Mutating a minibinder against a WXG100 family type VII secretion target

The target is a WXG100 family type VII secretion target from a Lachnospiraceae bacterium.

Target sequence: MNPLRTRRDIEIDFVKACNQSKELMDISQSLVKIARSDMAETMAMMRSGWKGENAESFYEKTEELRGELMNNAEDLLKIANHIHHTADIIYNAEMIAIGVCS

Starting binder: MAGLDDKELKEAISFLKKNPGQTEKVVKKAVKFYKKQVDEEIKNPELKKIGYKLLSLAEENKDKMSSSAAQAFLILMNLLLEVAKKLN

Predicted complex (target, then binder):
């Protein structure tokens, strides 16, 4: 244990980790909006103006893209939750170590 | 620089609406522009592969796309680049 670590040092690290988690959650929410809303509206407009076998191949690849966006959003949310959970554990352990919480 | 900014996108869409006979030319130029953007701006390999395929399909079929489909294609490619920027 480093005897120079203060309560303020521990709290700053915790806030920093929570901010990183929030940034990832915000990105995840943005990806979901793009995949579910913006792309769906764009694809509907495109389907009205382009039909045929080649058009359907394009739409199939675009649905693959939507799936990849949703997968990335899910992964970012899992990472954000892990960061927050780990930050909670570290915060509590460090506060115990400096005698704030027994 | 990733994609067209909001003003540039609106101008391209307006041009397509006013000049439907130019649709093939616009798609051809857009594919060249967005291919460079996909090459340079997308680091996620799965998104990059999908971007190349979408560009290939659009170029192969540029003479069969309506003006409205071309407008949607521009919007779609800009959305892809917006996502890629968030994931970089």
């Amino acid at each position: 244990m480093n005897p120079l670590r203060t309560r303020r040092d521990i709290e700053i690290d915790f806030v920093k980790a929570c901010n990183q988690s929030k940034e990832l959650m915000d990105i995840s929410q943005s990806l979901v909006k793009i995949a579910r809303s913006d792309m769906a509206e764009t694809m509907a407009m495109m389907r009205s103006g382009w039909k045929g076998e080649n058009a359907e191949s394009f739409y199939e690849k675009t649905e693959e893209l939507r799936g990849e966006l949703m997968n990335n959003a899910e992964d970012l949310l899992k990472i954000a939750n892990h960061i927050h959970h780990t930050a909670d554990i570290i915060y509590n352990a460090e506060m115990i170590a400096i005698g704030v919480c027994s | 620089m990733a994609g067209l900014d909001d003003k540039e996108l609106k101008e391209a869409i307006s041009f397509l609406k006013k000049n439907p006979g130019q649709t093939e030319k616009v798609v051809k130029k857009a594919v060249k522009f967005y291919k460079k953007q996909v090459d340079e701006e997308i680091k996620n390999p799965e998104l990059k592969k999908i971007g190349y395929k979408l560009l290939s399909l659009a170029e192969e079929n540029k003479d069969k796309m309506s003006s409205s489909a071309a407008q949607a294609f521009l919007i779609l490619m800009n959305l892809l680049l917006e996502v890629a920027k968030k994931l970089n």

All structures and binding effects here are model predictions, and experiments might show something different.

1. The first variant mutated the binder from A to S at position 69 and V to F at position 83. A69 had grazed the target's M46, G49 and W50, while V83 sat against target L31, I34 and L69. The variant was far inferior by the score, and the starting design remained the template. No reliable bound arrangement emerged. Phenylalanine may have been too bulky, but either mutation could have been responsible.

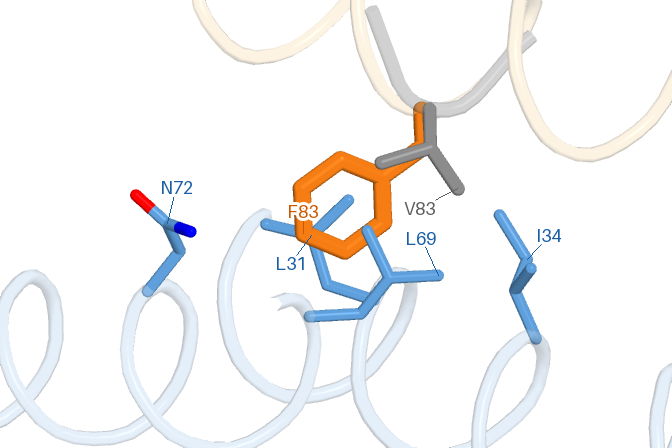
V to F at position 83, with the old side chain gray, the new one orange, and target L31, I34, L69 and N72 blue. Dashes in these pictures mark polar contacts in a single prediction; the description keeps to bonds found in a majority of the models.

2. Binder K53, in helix 3, lay against the target's K61 and was mutated to E. This was predicted to strengthen binding greatly, and the variant became the template. E53 formed a salt bridge with that lysine. Replacing like charges with an opposite pair probably outweighed the new proximity to the target's negative E64.

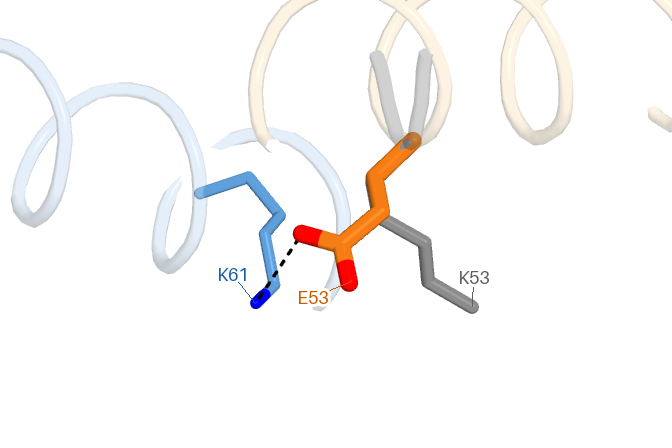
K to E at position 53, beside target K61.

3. The same substitution, K to E, came at position 86 in helix 4, where the lysine hydrogen-bonded to target S30. By the score this variant was inferior, and K86 stayed. Glutamate only brushed target I27 and S30 and lost the hydrogen bond, perhaps because it is shorter and cannot donate one.

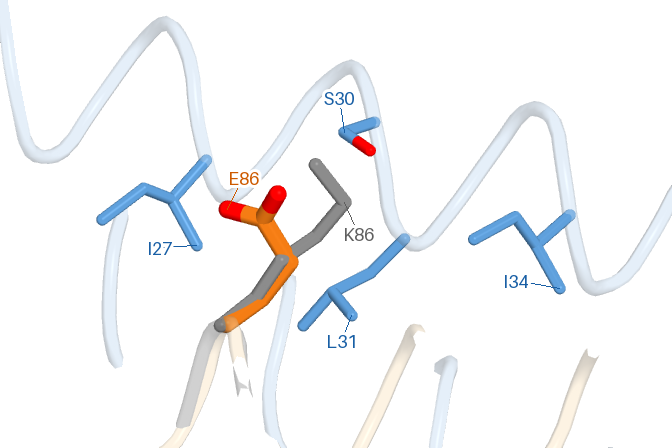
K to E at position 86, with target I27, S30, L31 and I34.

4. Binder N61, which touched target W50 and hydrogen-bonded to target N54, became T. Weaker binding was predicted, so the template stood. Threonine still touched both residues but hydrogen-bonded to W50 instead, while binder E60 picked up a bond to N54. The longer asparagine amide seemed to fit this polar spot better.

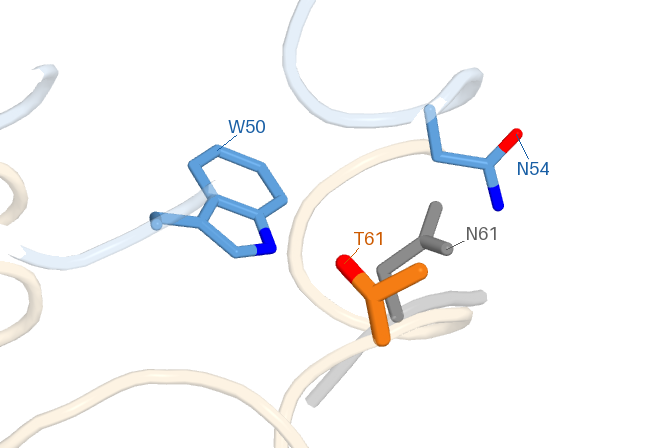
N to T at position 61, near target W50 and N54.

5. L to I at position 80 altered a side chain resting on target L65. The score was essentially unchanged, and leucine was retained. Isoleucine kept that contact amid small shifts elsewhere, suggesting that either hydrophobic shape could serve.

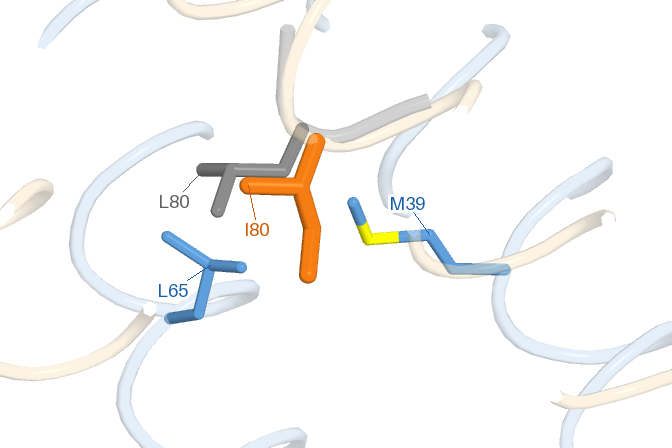
L to I at position 80, with target M39 and L65.

6. This variant paired E to H at position 53 with L to M at position 76. E53 had held the salt bridge to target K61, and L76 had nestled among target M39, M43, F58 and T62. The pair was predicted to weaken binding sharply and was dropped. H53 offered K61 a hydrogen bond in place of the salt bridge, while M76 gained target T42 but lost M43 and F58. Both the lost charge pair and the altered packing were plausible causes.

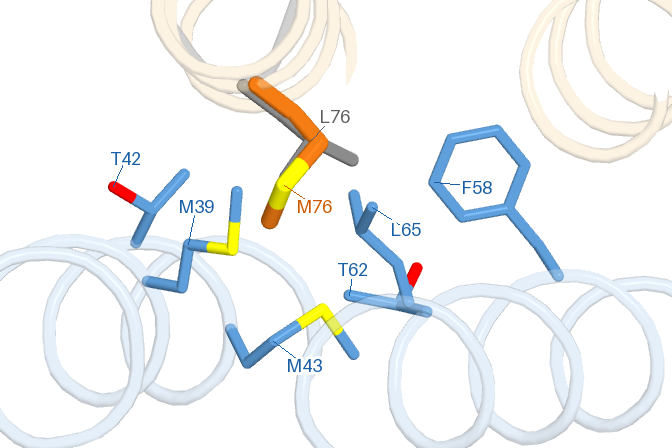
L to M at position 76, among target M39, T42, M43, F58, T62 and L65.

7. Helix 3 received I to V at position 50 and L to Y at position 57. I50 had touched target E64 and L65, and L57 had touched target S57 and F58. The result was much inferior by the score, leaving the template in place. V50 traded E64 for K61, and Y57 kept the leucine's partners. Shrinking one side chain while enlarging another may have unsettled the helix, though the contacts did little to explain so large a loss.

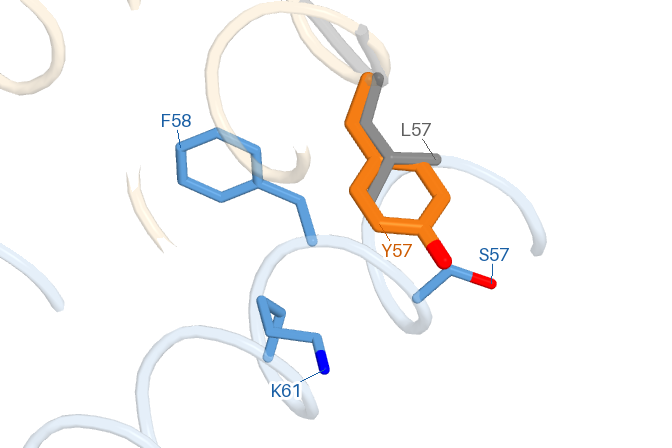
L to Y at position 57, with target S57, F58 and K61.

8. Next came M to V at loop position 65 and F to I at position 73, whose original side chains met target W50 and F58, respectively. Predicted binding weakened, and neither mutation was kept. V65 still reached W50, but I73 left F58 for target M46, and binder S66 lost its backbone hydrogen bond to target G49. Losing the aromatic pairing or shifting the loop could each have mattered.

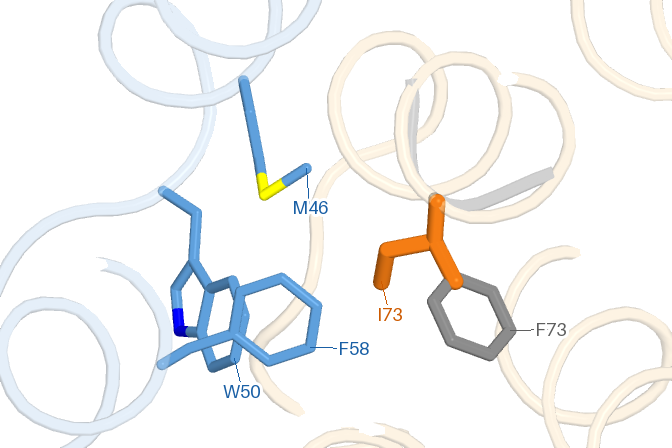
F to I at position 73, with target M46, W50 and F58.

9. A to G at position 72 removed a methyl group that pressed against target T42, M45 and M46. The variant was superior by the score and became the template. Glycine made only faint contact with those residues, and binder I50 regained contact with target K61. Glycine usually destabilizes helices, but here the extra room may have let helix 4 settle more comfortably against the target.

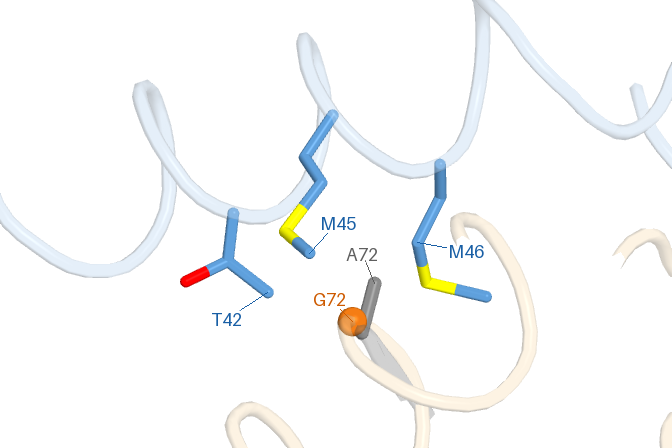
A to G at position 72, facing target T42, M45 and M46.

10. A to S at position 69 was combined with G back to A at position 72. A69 had rested on target G49, and G72 had skimmed target T42, M45 and M46. A large weakening of binding was predicted, and the template was unchanged. S69 hydrogen-bonded to the target backbone at M46 and W50, A72 again met M45 and M46, and binder S66 lost its backbone bond to G49. The drop was larger than the preceding gain, hinting that serine added a cost despite its hydrogen bonds.

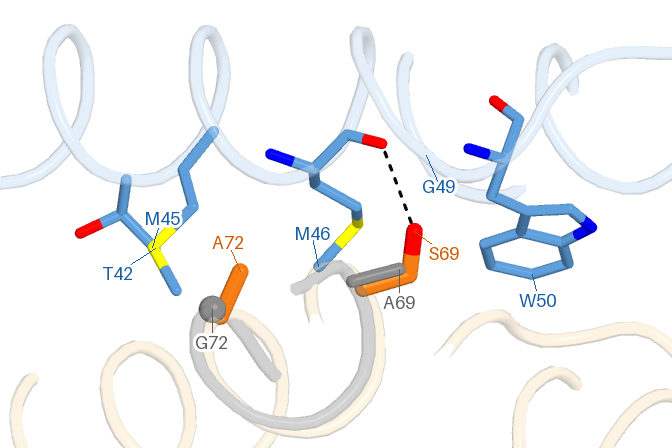
A to S at position 69 and G to A at position 72, with target T42, M45, M46, G49 and W50.

11. Helix 4 took L to A at position 79 and L to D at position 87. L79 had covered target I34, D38 and M39, while L87 met target L31 and N72. By the score the variant was far inferior, so both leucines stayed. The complex could not be modelled with confidence. Removing hydrophobic bulk and placing a charge beside L31 were both likely liabilities, although their effects were not separated.

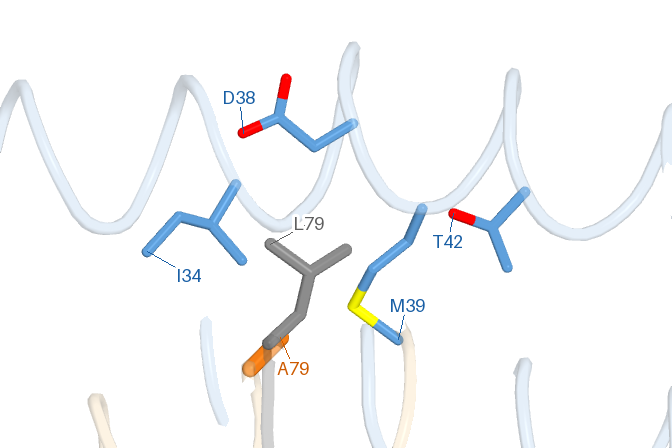
L to A at position 79, with target I34, D38, M39 and T42.

12. The mutations here were E to Q at position 46 and S to T at position 66. E46 had lain against the like-charged target E68, and S66 had hydrogen-bonded to target G49 through both side chain and backbone. Predicted binding hardly moved, and the template was retained. Q46 kept its contact without the repulsion, while T66 kept the side-chain bond but lost the backbone one. The effects may have been small or may have cancelled.

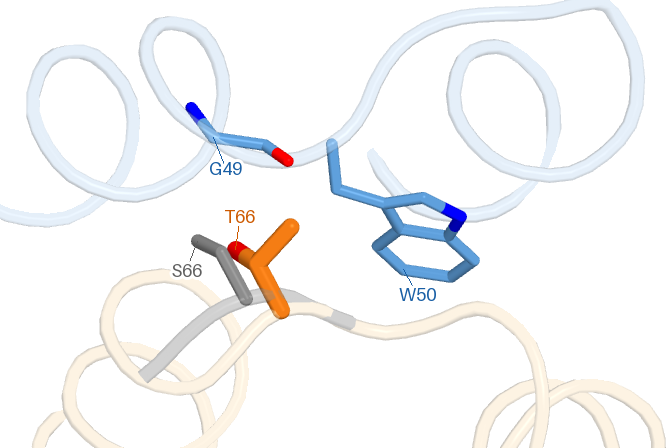
S to T at position 66, beside target G49 and W50.

13. L to M at position 57 replaced the leucine lying against target S57 and F58. The variant was level with the template by the score and was not adopted. Methionine kept those contacts and also reached target K61, apparently serving as an equivalent hydrophobic filler.

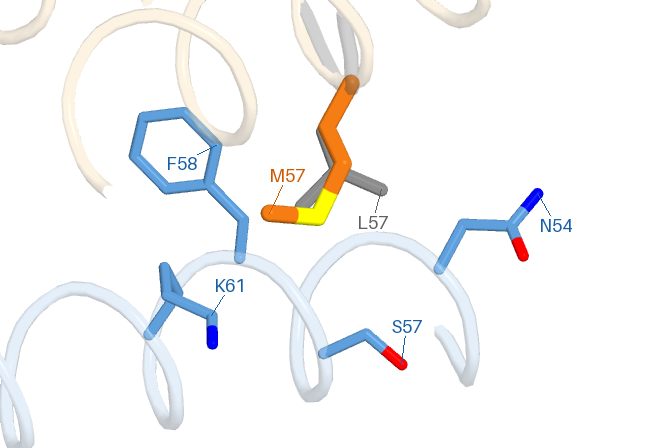
L to M at position 57, with target N54, S57, F58 and K61.

14. L to M at position 57 returned, now with V to A at position 83. L57 had contacted target S57 and F58, and V83 had contacted target L31, I34 and L69. This combination was predicted to strengthen binding, and both mutations entered the template. M57 touched F58 and K61, while A83 kept I34 and L69 but released L31. Since methionine alone had been neutral, alanine probably supplied the gain, perhaps by easing crowding, though it was never tested without M57.

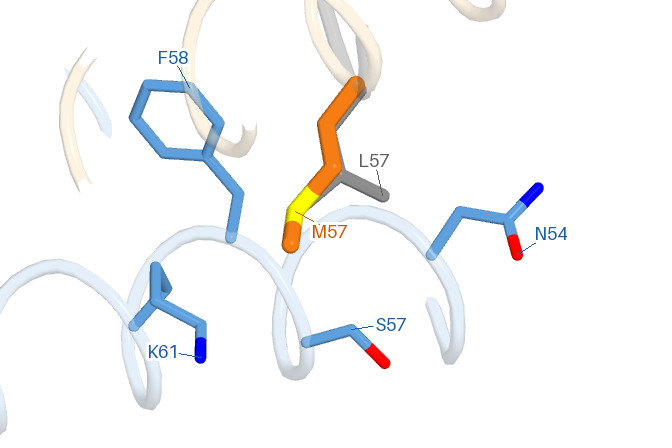
L to M at position 57 in the double mutant, with target N54, S57, F58 and K61.

15. I to S at position 50 accompanied N to T at position 61. I50 had spanned target K61, E64 and L65, while N61 touched target W50 and hydrogen-bonded to target N54. The variant proved inferior by the score and was set aside. S50 exchanged its packing for a hydrogen bond to target E68, and T61 merely touched N54. Threonine had already been unfavorable alone, so the serine's share was uncertain.

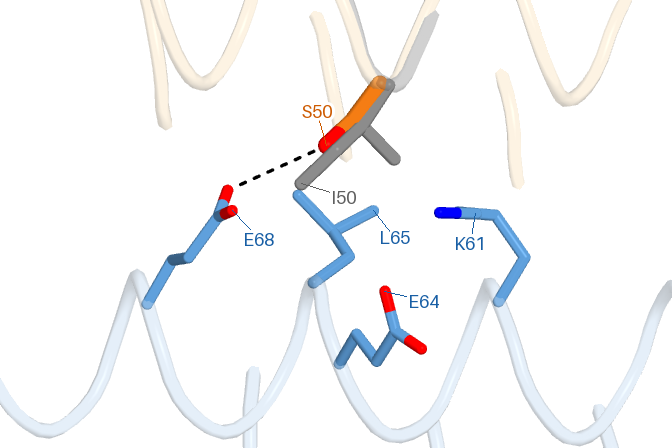
I to S at position 50, with target K61, E64, L65 and E68.

16. Binder E46, still against target E68, was mutated to H. No appreciable change in binding was predicted, and glutamate stayed. Histidine kept the contact, suggesting, as glutamine had, that charge mattered little here.

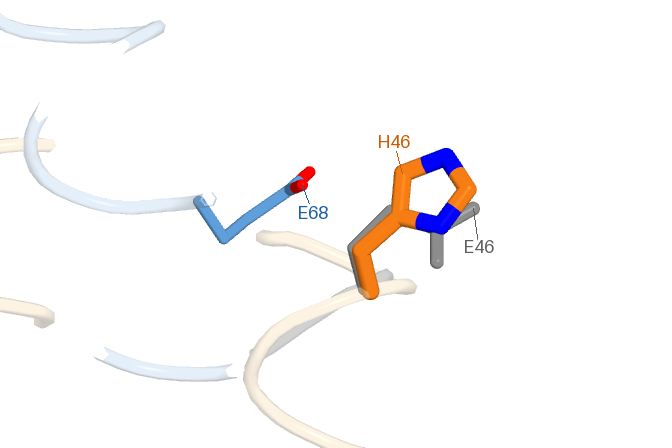
E to H at position 46, beside target E68.

The best design was variant 14, which carried K to E at position 53, L to M at 57, A to G at 72 and V to A at 83. It was far superior to the start by the score, and its interface was predicted with confidence.

Final binder: MAGLDDKELKEAISFLKKNPGQTEKVVKKAVKFYKKQVDEEIKNPELKKIGYELLSMAEENKDKMSSSAAQGFLILMNLLLEAAKKLN

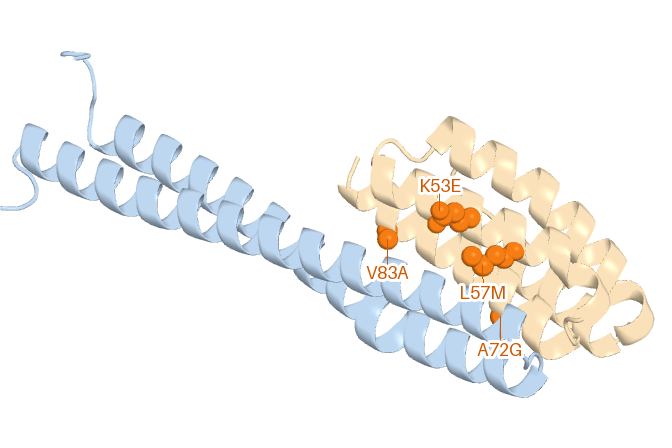
The final complex, with the target pale blue, the binder pale orange, and side chains that differ from the start as orange spheres.

The predictions favored a hydrophobic face on helices 3 and 4. Binder I50, L54, M57, F73, L76, L79, L80 and L87 covered the target surface formed by L31, I34, M39, F58 and L65, although support for individual residues came mostly from contacts and paired mutations. Small side chains suited the tight spots: glycine at binder position 72 and, less certainly, alanine at 69 and 83.

Among polar binder residues, the predictions favored glutamate at 53 opposite target K61, asparagine at 61 for target N54, and lysine at 86 near target S30. The binder's loop residues M65 and S66 met target W50 and G49. Position 46 tolerated several polar residues, position 57 leucine or methionine, and position 80 leucine or isoleucine.

The clearest things to avoid were lysine at binder position 53, threonine at 61 and glutamate at 86. Paired mutations also cautioned against serine at 69, aromatic bulk at 57 or 83, and small or charged replacements for the helix 4 leucines.